# Shaping a minibinder for a Kushneria CobE/GbiG domain

The target is the CobE/GbiG C-terminal domain-containing protein from Kushneria.

Target sequence: MEQWMAVPRPAHRHMPSHVRMSSDPCGHDTSNIPIALGVGCRRDCPPEVLMQLVTDMLTRTGLHPDQITLVATLVGRQHEVAMTSLAKAWGCPLMAFPAEALRESEPAMSQTSDTTRRLHGVPGVAEAAALAAIRAHCDAPARLLVARQQCDRATCALAVPNATTNISRHPLFRRFS

Starting binder sequence: QRDFLFLFGEPGDWGEMSPEEKAAMRRQMRQMVRENQPEMLAQRREYRRRRARERGEPPDDAAA

This is the structural model for those sequences.
């Protein structure tokens, strides 16, 4: 049995119209700098394939898995075992965005795929989902931290709030188990 | 063990939502993430302990 913490449909006719964003919740000294991991995968992608791709990206860029705040993908992929296994392993929320929300990421993307646009109606999954997750989490513009990485069956990318100026990194390769 | 899955609307609904409705949905998501962050971090710590045991590594002191 599983419990989902789905974001409910807006209260519909009851969504508070007077609620205001009175502060910038991201990039402040009061919280960790959020880093969103965007992921895409083919149907039935083995969990170890996606995990290896992401781990390799983090190692190459001097980032630790504990720095990842959110995992995001396209609606329809959230039930792939690779996706749920990754999110569970890292204790991160898994966010699934409809294609329309992912298309809003296009101005900030580093690359797009005509094939992905034709097959899925989005300019690309990994970069678009990472950017969308930051916009949703921080209510702020997003930028890529790491552009799309890929293997045969999976893709990943990282995004942060656009205003982010410093990310803790280890300039030399360093292993933590 | 809990999965923390957030669905950002159903397919087709996003384009019909006003900017204000989208902002409210994002606020709800942020609040739910914030409220569950301690449990999510605890799950991460437990996963790391289990992986360390499977590799024969000593427990992480920082898990307190």
């Amino acid at each position: 049995m599983e419990q989902w913490m789905a974001v409910p449909r807006p209260a519909h006719r009851h969504m508070p119209s007077h609620v205001r964003m009175s502060s910038d919740p991201c990039g402040h000294d009061t919280s960790n700098i959020p880093i969103a991991l965007g992921v895409g995968c083919r149907r039935d992608c083995p969990p170890e394939v996606l995990m290896q791709l992401v781990t390799d990206m983090l190692t190459r860029t001097g980032l630790h898995p504990d720095q990842i705040t959110l995992v995001a993908t396209l609606v329809g992929r959230q039930h792939e075992v690779a996706m749920t296994s990754l999110a569970k392993a890292w204790g991160c929320p898994l966010m699934a965005f409809p294609a329309e929300a992912l298309r809003e990421s296009e101005p900030a993307m580093s690359q797009t795929s005509d094939t992905t646009r034709r097959l899925h109606g989005v300019p690309g999954v990994a970069e678009a989902a990472a950017l969308a997750a930051i916009r949703a989490h921080c209510d702020a513009p997003a930028r890529l931290l790491v552009a799309r990485q890929q293997c045969d069956r999976a893709t990943c990318a990282l995004a942060v709030p656009n205003a982010t100026t410093n990310i803790s990194r280890h300039p030399l390769f360093r292993r933590f188990s | 063990q809990r999965d923390f899955l957030f669905l950002f609307g159903e397919p087709g609904d996003w384009g019909e939502m006003s900017p204000e409705e989208k902002a409210a949905m994002r606020r709800q998501m942020r609040q739910m993430v914030r409220e569950n962050q301690p449990e999510m971090l605890a799950q991460r710590r437990e996963y790391r302990r289990r992986r360390a045991r499977e590799r024969g590594e000593p427990p992480d002191d920082a898990a307190a």

Every structure and binding outcome here is computed rather than measured.

## The binder's strand and its flanking loops

Due to F6L, in the binder's strand, the predicted interaction is undermined. Binder F6 makes backbone hydrogen bonds with target L94 and A96 while resting against target M5, V7 and P93. With leucine, the binder cannot be placed reliably. Leucine offers the same backbone groups, so the aromatic ring probably helps hold the strand in position.

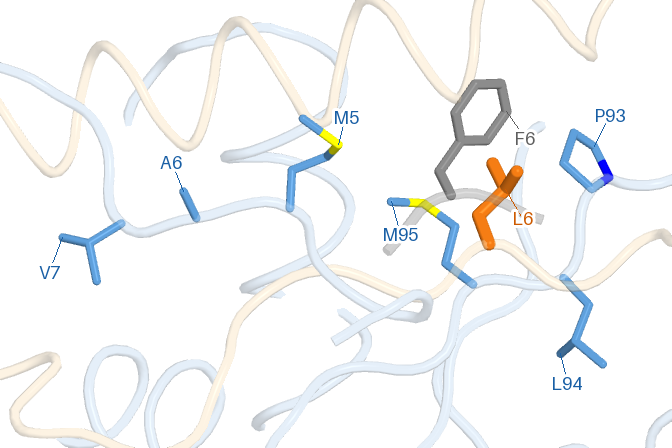
F6L is shown near target M5, V7, P93 and L94, with the old side chain gray, the new one orange and target residues blue. Dashes in these pictures mark polar contacts in a single prediction; only those that persist from model to model count as bonds in the text.

With the loop substitution P11A in place, predicted binding is much stronger than for the parent sequence, the best design so far. Binder P11 only grazes target V75, and alanine instead brushes target P98 and E100. The binder repositions: its M40 gains target G91 and C92, while its strand loses packing against target W4 and M5. Removing proline's backbone constraint may let the whole binder settle better. P11A is carried forward.

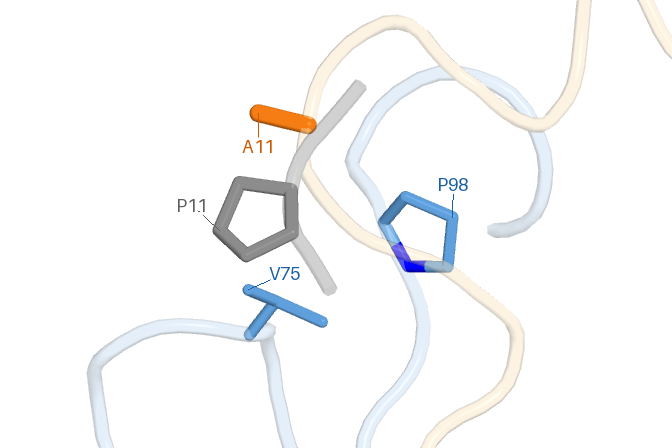
P11A is shown beside target V75 and P98.

Checked in silico, Q1N at the binder's N-terminus looks like a wash. Glutamine lightly touches target E2 and K88, and the shorter asparagine keeps only the touch on K88. The binder shifts and its M40 leaves target C92, at no evident cost. The parent sequence keeps Q1.

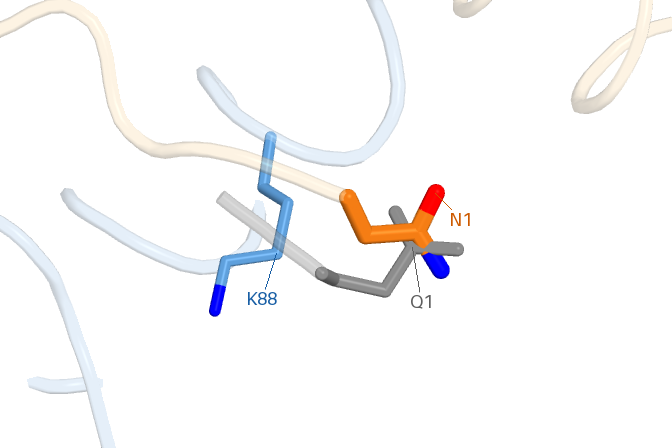
Q1N is shown beside target K88.

The R2Q variant is expected to leave the binder about as able to bind the target. Both side chains only skim target K88 from this loop, which may be why removing the positive charge matters little, although the pose moves. The substitution is not kept.

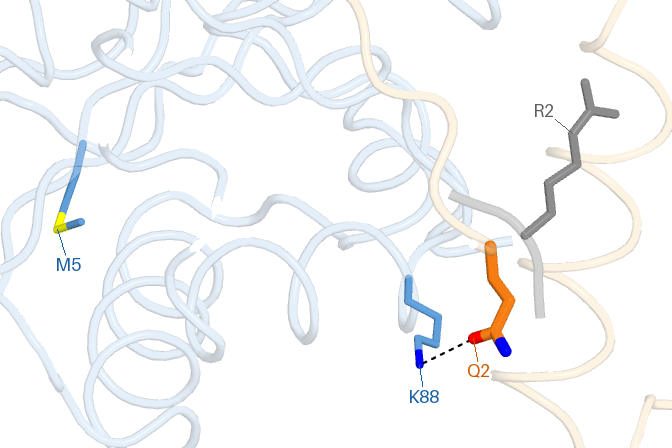
R2Q is shown with target M5 and K88.

## The helix face and the N-terminal segment

The computed verdict on V33S, in the binder's helix, is much worse binding. Valine sits against target P93, and the serine variant has no dependable pose. A small polar side chain is probably a poor partner for the nonpolar proline ring.

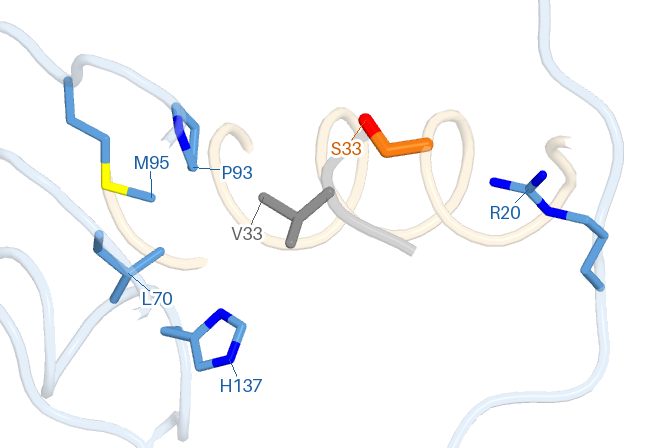
V33S is laid onto the parent's pose, near target L70, P93, M95 and H137.

Due to L5R, the modelled interaction is severely undermined. From the binder's strand, L5 lies against target Q78 and L94, whereas the arginine variant finds no convincing placement. A long, charged side chain likely fits badly where leucine covers nonpolar surface.

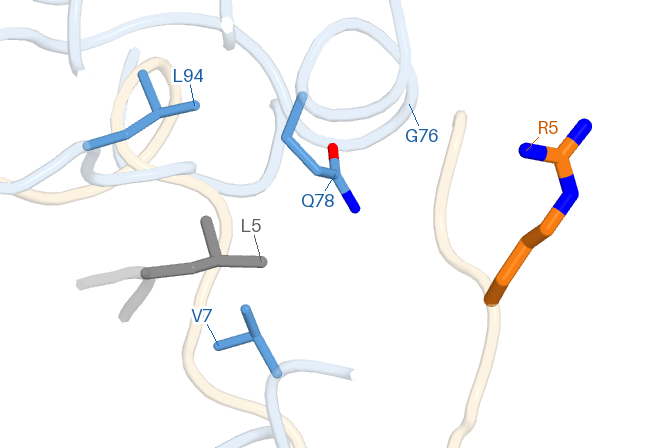
L5R is laid onto the parent's pose, near target V7, Q78 and L94.

With R48E in place, predicted binding is far weaker than for the parent sequence. R48, in the binder's helix, forms a salt bridge with target D66. Glutamate puts a negative charge beside that same aspartate, and the binder moves. Exchanging attraction for repulsion is the likely cause.

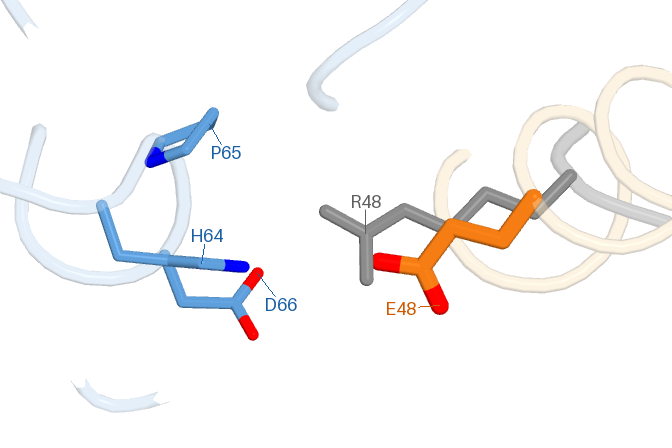
R48E is shown with target H64, P65 and D66.

Checked in silico, R2K makes little difference. Lysine keeps arginine's charge and its glancing contact with target K88, and also brushes target R9. In the adjusted pose, binder R48 adds packing against target D66. Together with R2Q, this suggests that binder position 2 tolerates different polar side chains. The parent sequence keeps R2.

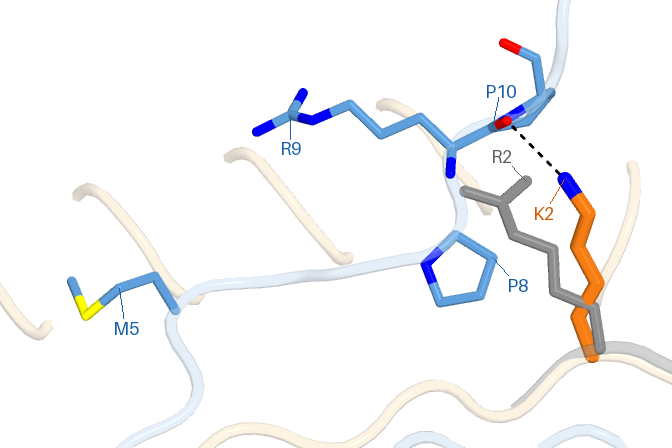
R2K is shown with target M5, P8, R9 and P10.

## The middle of the helix

The E35L variant is predicted to leave the binder far less able to bind. Binder E35 only grazes target P16, V19 and R20, and leucine makes no lasting contact. As the pose changes, the binder's strand gains contacts with target W4 and M5, but binder L5 and L7 lose target Q78, and binder F8 loses target M95. The harm may come from this distant rearrangement.

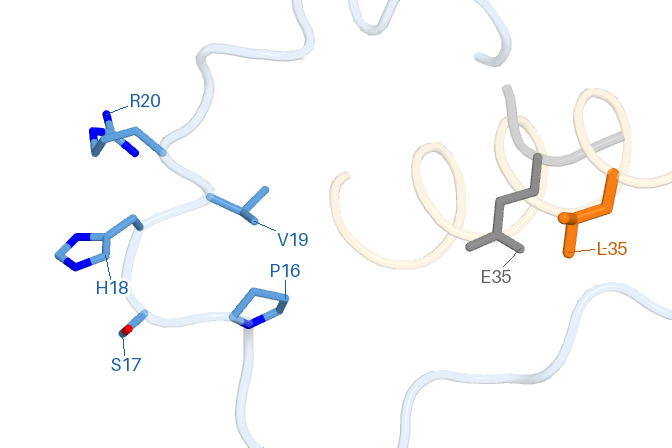
E35L is shown near target P16, V19 and R20.

For Q31M, the computed verdict is worse binding. Neither side chain holds a contact with the target, so there is no local explanation. The binder shifts, and its F6 gains target P93, while its G12 loses a backbone hydrogen bond to target E100 and its M40 leaves target C92.

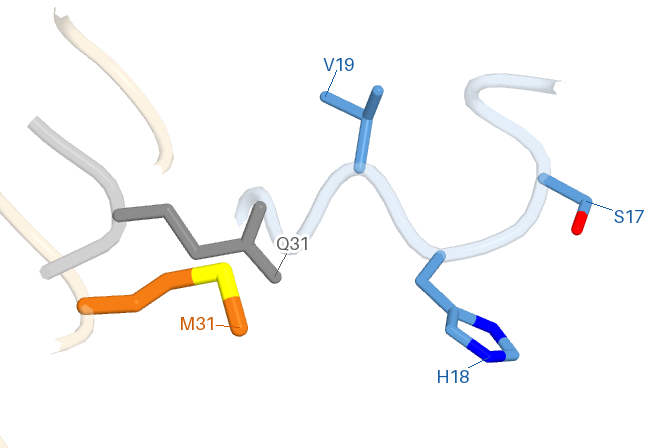
Q31M is shown near target S17, H18 and V19.

Due to M40Y, the predicted interaction is greatly weakened. Binder M40 lies across target G91, C92 and P93, and with tyrosine the binder's position becomes uncertain. Flexible methionine can probably follow this stretch of the target in a way that a broad, rigid ring cannot.

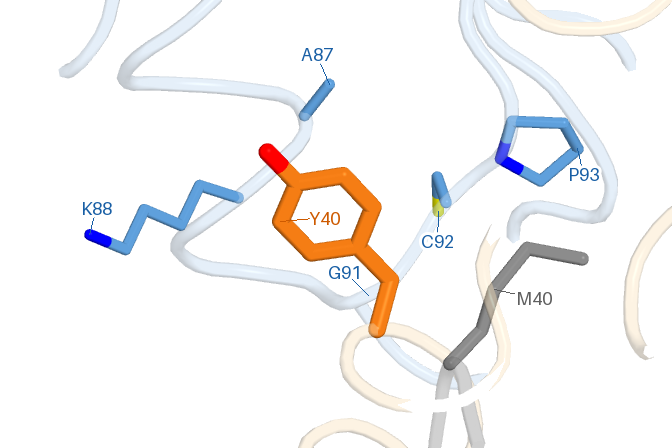
M40Y is shown with target K88, G91, C92 and P93.

## The strand's phenylalanines

With F6L in place, this time alongside P11A, modelled binding is far weaker than for the parent sequence. Here the only steady contacts of binder F6 are its backbone hydrogen bonds to target L94 and A96, yet leucine again leaves no reliable pose. The ring may therefore support the binder's own fold or the shape of its strand.

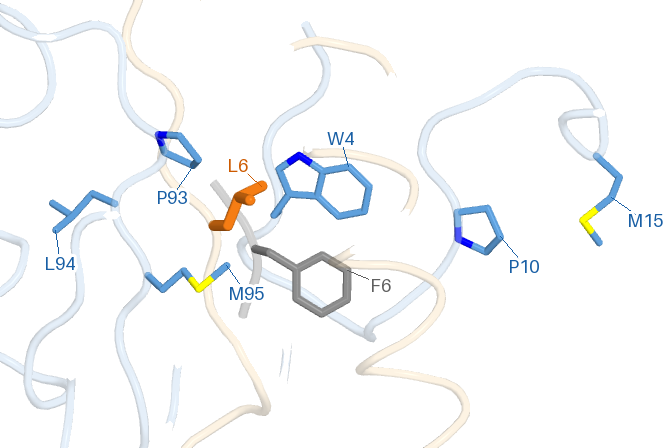
F6L is shown with target W4, P93, L94 and M95.

Checked in silico, F4L looks like a major downgrade. Binder F4 rests on target P93 and pairs its backbone with target L94, while the leucine variant cannot be placed with confidence. Aromatic rings often stack well on proline, and the result suggests that being hydrophobic is not enough here.

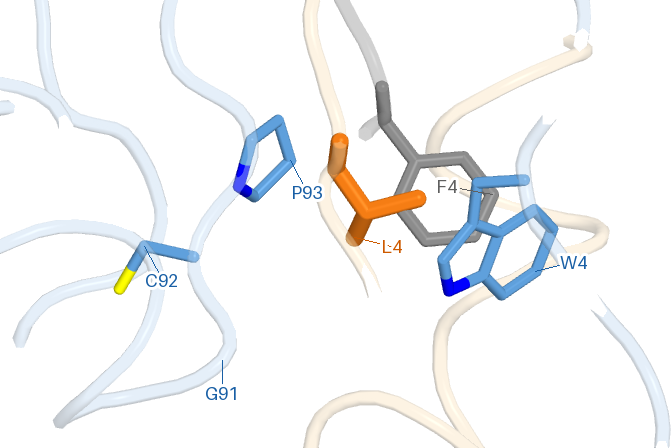
F4L is shown with target W4, G91, C92 and P93.

## The first turns of the helix

The E21Y variant is expected to leave the binder much less able to bind. Neither glutamate nor tyrosine steadily touches the target, but the pose changes and the neighbouring binder K22 loses its salt bridge with target E104. That loss may contribute, so a position without contacts is not necessarily free to change.

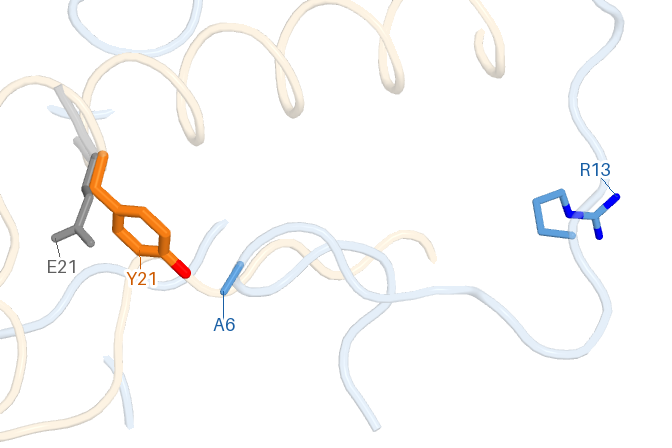
E21Y is shown near target A6 and R13.

The modelled verdict on R30V is sharply worse binding. Binder R30 donates a hydrogen bond to the backbone of target A136 and leans on target H137. With valine, no trustworthy pose emerges. Its short side chain cannot make that bond and is less suited to a helix, and either could matter.

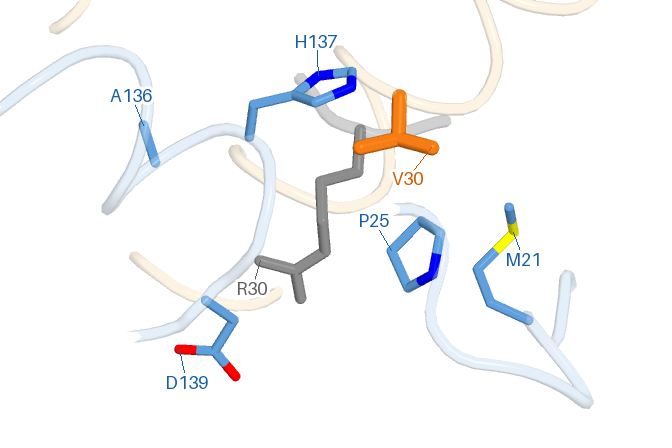
R30V is shown with target A136, H137 and D139.

Due to M29F, the predicted interaction is reinforced. Binder M29 touches target M95, A136 and H137. Phenylalanine keeps target M95 and H137, gives up A136 and reaches L70 and P93. The ring appears to fill this largely nonpolar patch better, even though the accompanying shift takes binder M40 off target C92. M29F joins P11A in the parent sequence.

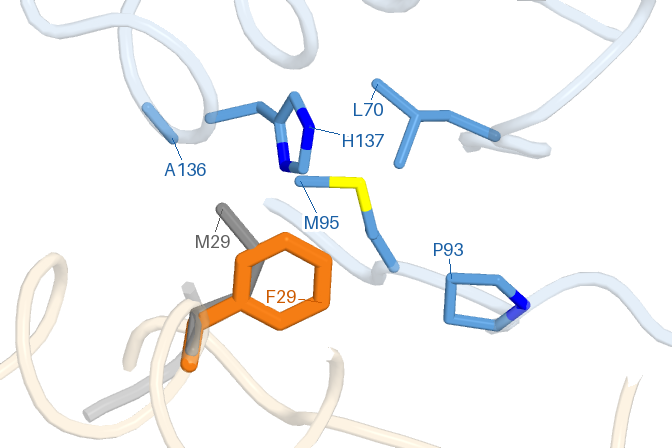
M29F is shown among target L70, P93, M95, A136 and H137.

## The loop leading into the strand

With D3V in place, predicted binding is stronger than for the parent sequence. Binder D3 forms a salt bridge with target K88. Valine instead nestles against target W4, T84, K88 and L94, and its backbone hydrogen-bonds to that of target M5. Binder F4 loses its packing on target P93. The new nonpolar contacts and backbone pairing seem to outweigh both that loss and the salt bridge, and D3V is kept.

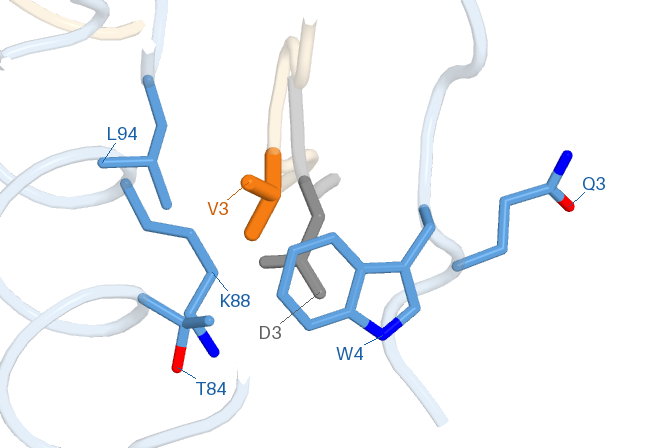
D3V is shown among target W4, T84, K88 and L94.

## The interface as a whole

The best design carries D3V, P11A and M29F. It is predicted to bind far better than the starting design, and its interface is modelled with confidence.

Final binder sequence: QRVFLFLFGEAGDWGEMSPEEKAAMRRQFRQMVRENQPEMLAQRREYRRRRARERGEPPDDAAA

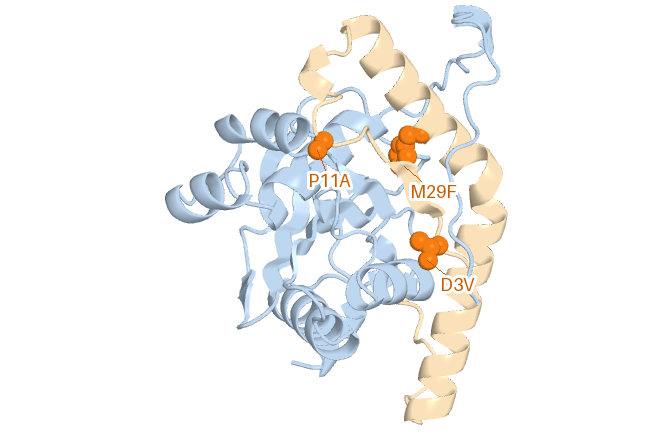
The final complex is shown with the target pale blue, the binder pale orange and the side chains that differ from the start as orange spheres.

The predictions favor a binder that pairs with the target's strand, using the backbones of binder F4, F6 and F8 to meet target L94 and A96. Around that pairing they prefer nonpolar side chains: valine at binder position 3, leucine at 5, and phenylalanine over leucine at 4 and 6. In the following loop, alanine is favored over proline at 11.

Along the helix, they favor an aromatic ring at binder position 29, valine at 33 and flexible methionine at 40, all gathered around target P93. Positive side chains flank this patch, with binder K22 meeting target E104, binder R30 meeting target A136 and D139, and binder R48 meeting target D66. Binder W14, R26 and R44 also make modelled contacts, though no variant tests them, while positions 1 and 2 accept the polar substitutions tried.

The changes to avoid in the binder, by these predictions, are arginine at 5, serine at 33, tyrosine at 40, valine at 30 and a negative charge facing target D66. Replacing the binder's polar E21, Q31 or E35 with more hydrophobic residues is also disfavored, even though they make little or no direct contact with the target.